Engineer: The target is the putative phosphohistidine phosphatase SixA from Cyclobacteriaceae.

Target sequence: MLYILRHGEAEMAFGAANDFNRSLTNRGIAQLERLVKILNQNMEHFDLILSSSAVRTEMTTQIVEKNANSKVEFKKELYEARPEKIMDLLLAVDDEVKSLLVIGHNPGVSTLTSTITGEPFINLNPGMLAKIELEVDSWKLLGQNTGNLLEILQ

Starting minibinder sequence: MEKIKEILEKYGISDEELREALELSKKARKELDEEAIRSIVYYIWEEFSFILMALGLESMEPSKPKDAEEFRRVLSEAIEVLERELQ

All structures and binding effects here are computed predictions, with none measured in a laboratory.

Should I prioritize L32->G with I40->V when choosing which binders to make?

Analyst: No particular reason; predicted binding is about unchanged. Binder loop position 32 has no stable target contact either way. In helix 3, the shorter valine loses I40's faint contact with target M12, and binder S39 leaves target A13. The start remains the running best.

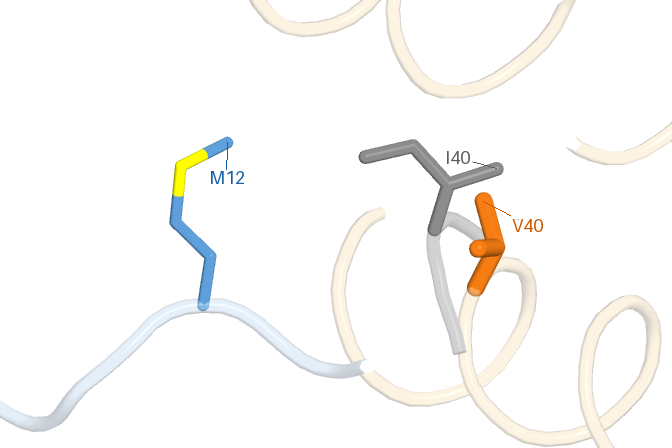
I40->V near target M12, with the old side chain gray, the new one orange and target residues blue. Each close-up shows one of several predicted models, with close polar atoms joined by dashes; only those that persist from model to model count as bonds in the text.

Engineer: Does S39->G with S63->K weaken or strengthen binding?

Analyst: It greatly weakens predicted binding, so the pair is dropped. Binder S39 rests against target A13, and loop residue S63 grazes target R82. The variant has no reliable placement, and those modest contacts don't explain the loss.

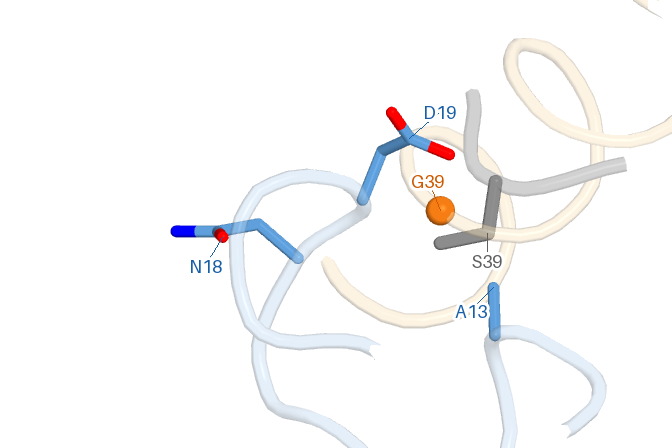
S39->G laid onto the earlier pose, near target A13, N18 and D19.

Engineer: What verdict would you give K10->A with S39->G?

Analyst: Favourable; predicted binding goes up, making this the running best. In binder helix 1, alanine keeps K10's contact with target F121, suggesting the long charged chain is dispensable. G39 only brushes target A13. Binder Y11 trades target N123 for I122, while binder E46 gains a hydrogen bond to target H105 and eases away from the like-charged D19. Neither mutation can take sole credit.

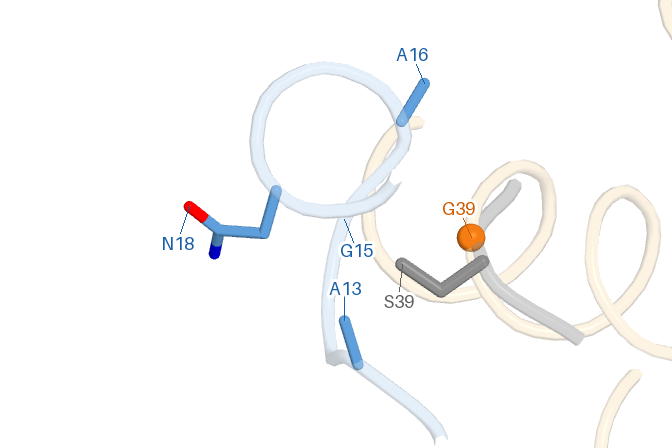
S39->G near target A13, G15, A16 and N18.

Engineer: Should I prioritize A36->H with I40->S?

Analyst: No, deprioritize it; predicted binding falls sharply, with no dependable binding arrangement. In helix 3, A36 skims target G15 and I40 lies against target M12. Histidine may crowd that loop, or polar serine may be a poor partner for methionine.

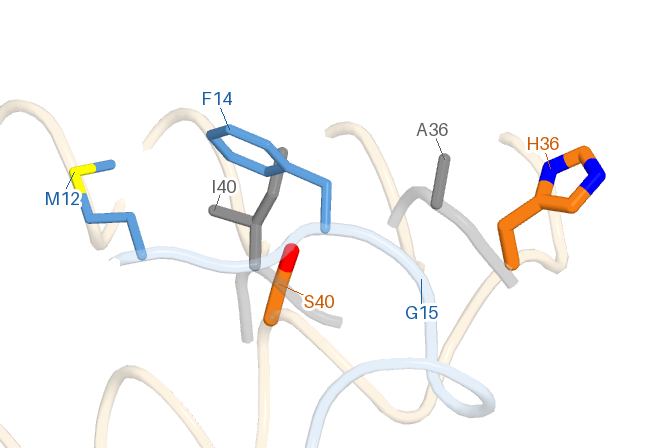
I40->S and A36->H near target M12, F14 and G15.

Engineer: Does E35->I with S49->M weaken or strengthen binding?

Analyst: It weakens predicted binding severely, and the pair is discarded. Both sit in helix 3, where E35 grazes the target's G15 to A17 loop and S49 meets target P107. Methionine may be too large there, but the variant's position is too uncertain to tell.

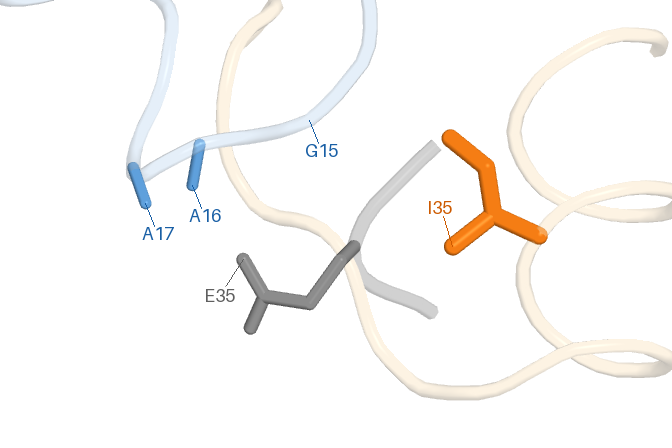
E35->I laid onto the earlier pose, near target G15, A16 and A17.

Engineer: What verdict would you give Y11->F with E46->F?

Analyst: Unfavourable; predicted binding drops steeply, leaving no trustworthy docking, so neither stays. Y11 lies against target F121 and I122 and loses only a hydroxyl. E46, in helix 3, forms salt bridges with target R22 and R56 and hydrogen bonds with H7 and H105. Phenylalanine can do neither, making that mutation the likelier cause.

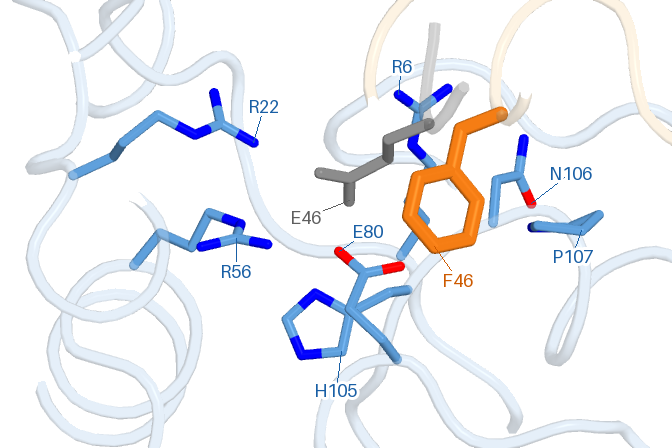
E46->F laid onto the earlier pose, near target R6, R22, R56 and H105.

Engineer: Should I prioritize I40->V with Y42->R?

Analyst: No particular reason; predicted binding is essentially level, and the running best stands. Valine contacts target F14 in place of M12. Along the same helix, arginine keeps Y42's contacts with target D19 and E80 and adds a salt bridge to E80. Binder E46 exchanges one repulsive neighbour, E80, for another, D19. The new bridge brings no evident net gain.

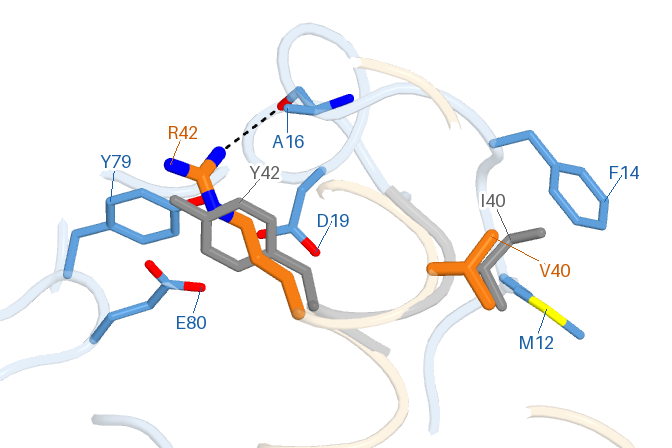
Y42->R and I40->V near target M12, F14, D19 and E80.

Engineer: Does Y42->F with E46->D weaken or strengthen binding?

Analyst: It weakens binding in the prediction, so neither is kept. Phenylalanine retains target D19 but loses E80. Aspartate keeps the salt bridges to target R22 and R56 and gains a backbone hydrogen bond with R6, yet loses H7, H105 and N106. Binder F50 also leaves target N123. Charge alone may be insufficient without glutamate's reach, though position 42 could contribute.

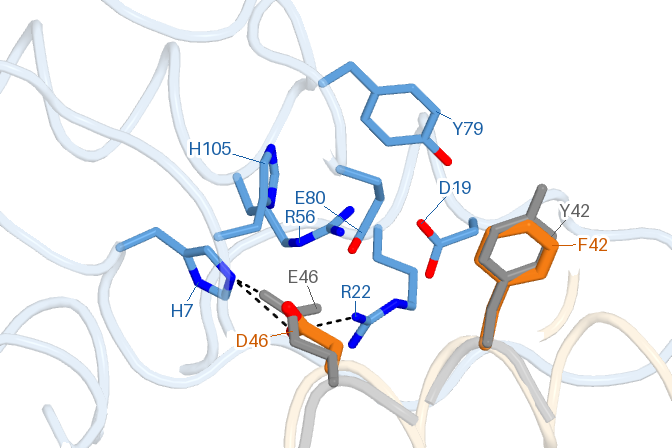
E46->D and Y42->F near target H7, R22, R56, E80 and H105.

Engineer: What verdict would you give A36->V with E46->S?

Analyst: Unfavourable; expected binding goes far down, no credible complex emerges, and the pair is dropped. Valine adds bulk where A36 skims target G15. Serine lacks both the charge and the length E46 uses to engage the target's arginines and histidines, which probably matters more.

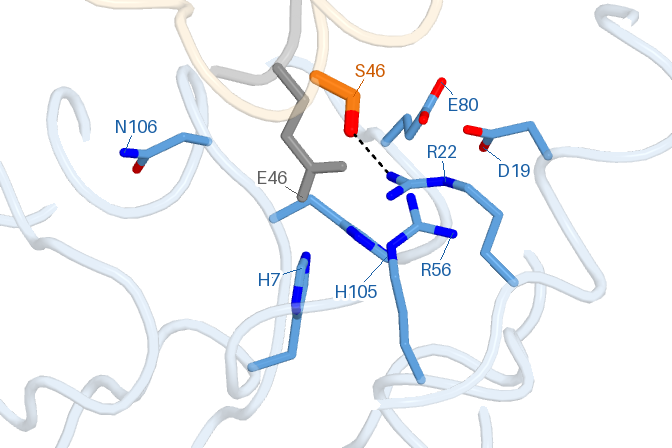
E46->S near target H7, R22, R56 and H105.

Engineer: Should I prioritize Y43->F with E61->D?

Analyst: No, deprioritize it; computed binding falls. In helix 3, phenylalanine keeps Y43's contact with target M12 and adds R22. In the binder's loop, aspartate preserves E61's salt bridge to target R82. Binder E46 loses touch with target N106, but the contacts offer no clear explanation.

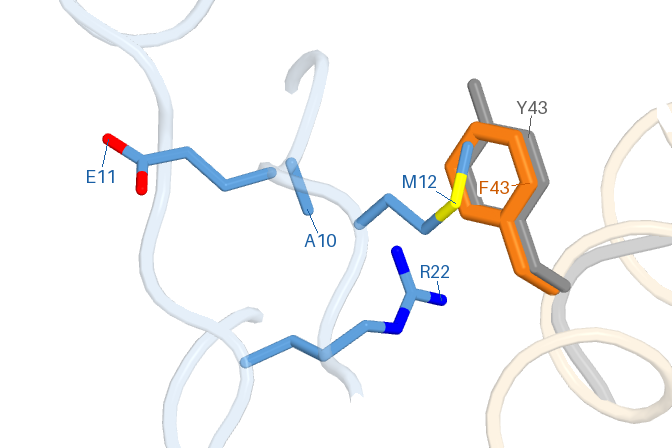
Y43->F near target A10, E11, M12 and R22.

Engineer: Does Y42->H with S63->K weaken or strengthen binding?

Analyst: It strengthens predicted binding, and both join the running best. Histidine stays against target D19 and hydrogen bonds to E80, while K63 lightly reaches E80 from a loop position that had no stable contact. Binder E46 also escapes E80's repulsion. A hydrogen bond donor and a positive charge plausibly suit this acidic patch, though their shares are unknown. S63->K and S39->G have now each appeared in an improvement, so their earlier joint loss remains unexplained.

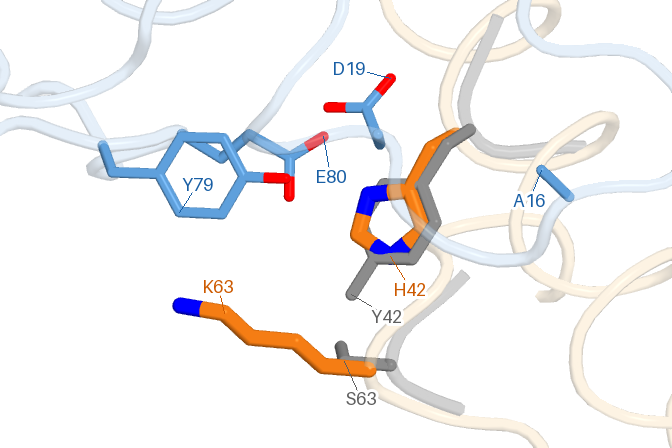
Y42->H and S63->K near target D19, Y79 and E80.

Engineer: What verdict would you give M53->I with P65->L?

Analyst: Favourable; modelled binding rises, and this becomes the running best. In helix 3, M53 only grazes target P107, whereas branched isoleucine settles against its nonpolar ring. Binder E46 adds a salt bridge to target R6 and closer contact with H105. Loop position 65 makes no lasting target contact either way, although replacing proline could act indirectly.

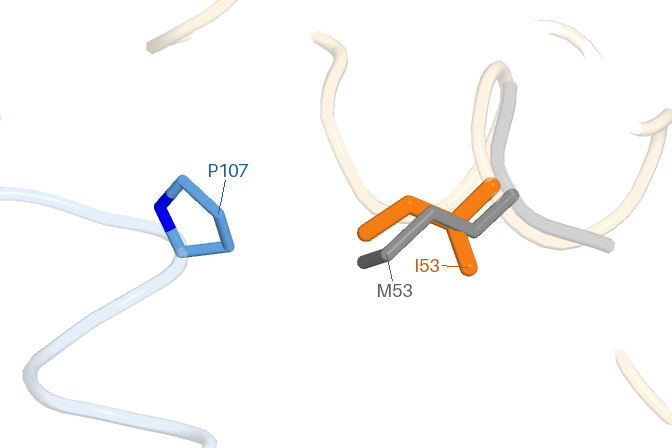
M53->I beside target P107.

Engineer: Should I prioritize H42->R with F50->D?

Analyst: No, deprioritize it; predicted binding falls heavily. Arginine replaces the hydrogen bond to target E80 with a salt bridge. In helix 3, F50 covers target P107, S110 and N123, but aspartate keeps only N123. Binder E47 gains a bridge to target R22, while binder E46 and Y11 lose target R6 and I122, respectively. Since R42 was tolerated earlier, swapping the nonpolar ring for a charge is the likelier problem.

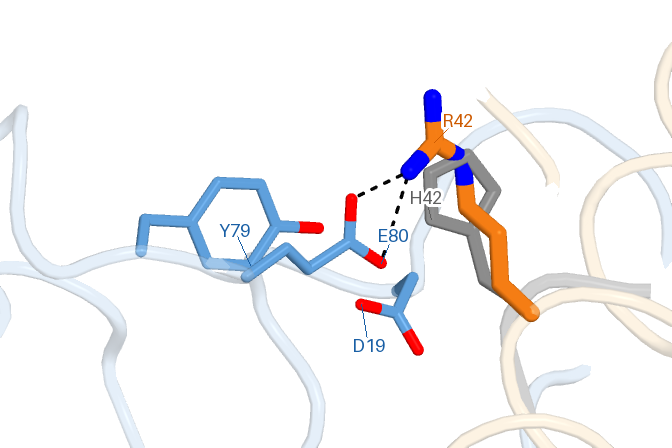
H42->R near target D19, Y79 and E80.

Engineer: Does A36->L with F50->W weaken or strengthen binding?

Analyst: It markedly weakens predicted binding, so the running best holds. Leucine contacts target F14 instead of G15. Tryptophan keeps F50's partners, and binder Y11 regains a backbone hydrogen bond with target N123, but binder E46 loses its hydrogen bond to target H105. Either larger side chain might shift the helix.

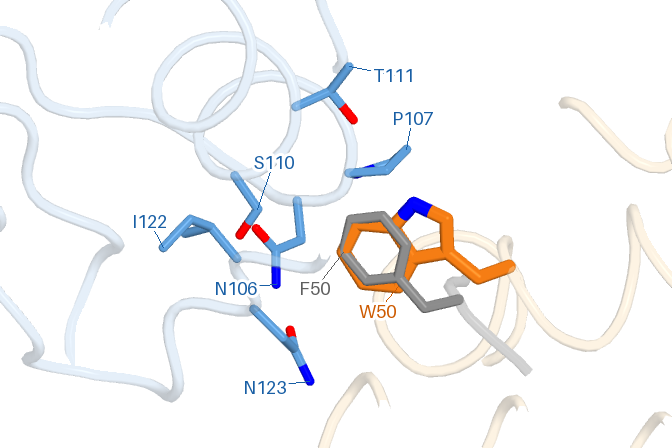
F50->W near target P107, S110 and N123.

Engineer: What verdict would you give R38->E with D67->N?

Analyst: Neutral; predicted binding is roughly flat, and neither is carried forward. Position 38 in helix 3 and loop position 67 have no persistent target contact before or after, which may be why even a charge reversal is tolerated.

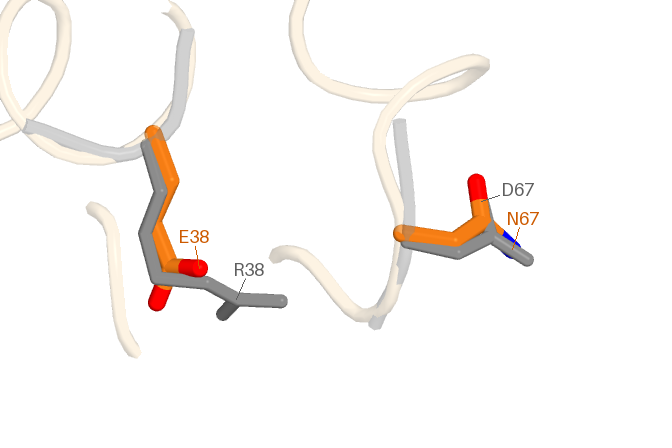
R38->E and D67->N, with no target residue close enough to draw.

Engineer: Should I prioritize A36->L with D67->N?

Analyst: No particular reason; expected binding hardly moves, so the running best stays. Leucine keeps A36's contact with target G15 and adds F14, while N67 remains off the interface. Leucine's tolerance here points to F50->W as the likelier source of the earlier loss.

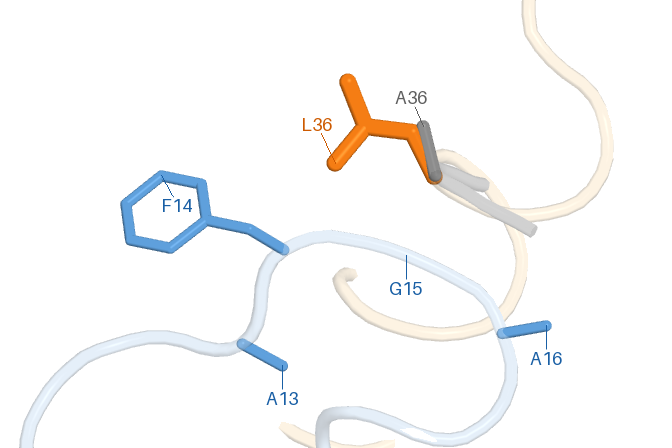
A36->L near target A13, F14, G15 and A16.

Engineer: Which design comes out best overall?

Analyst: The one carrying K10->A, S39->G, Y42->H, M53->I, S63->K and P65->L. Its predicted binding is far better than the start's, with a confidently modelled interface.

Final sequence: MEKIKEILEAYGISDEELREALELSKKARKELDEEAIRGIVHYIWEEFSFILIALGLESMEPKKLKDAEEFRRVLSEAIEVLERELQ

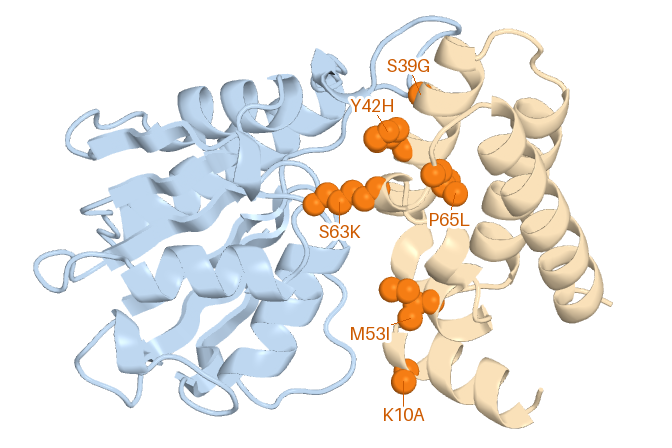
The final complex, with the target pale blue, the binder pale orange and side chains that differ from the start as orange spheres.

Engineer: What does this target want from a binder?

Analyst: The predictions favour glutamate at binder position 46, reaching target R6, R22, R56, H7 and H105, with binder E47 also pairing with R6. Around target P107, they favour binder W45, a small S49 and nonpolar F50 and I53. Binder H42 and K63 suit target E80, and binder E61 pairs with target R82. At the edges, binder A10 and Y11 meet target F121, while binder L24 and Y43 meet target M12.

The predictions argue against shortening or neutralizing E46, and against aspartate or tryptophan at 50. Designs pairing H36 with S40, I35 with M49, or F43 with D61 also fare worse. Because the mutations come in pairs, each single-position preference remains an inference.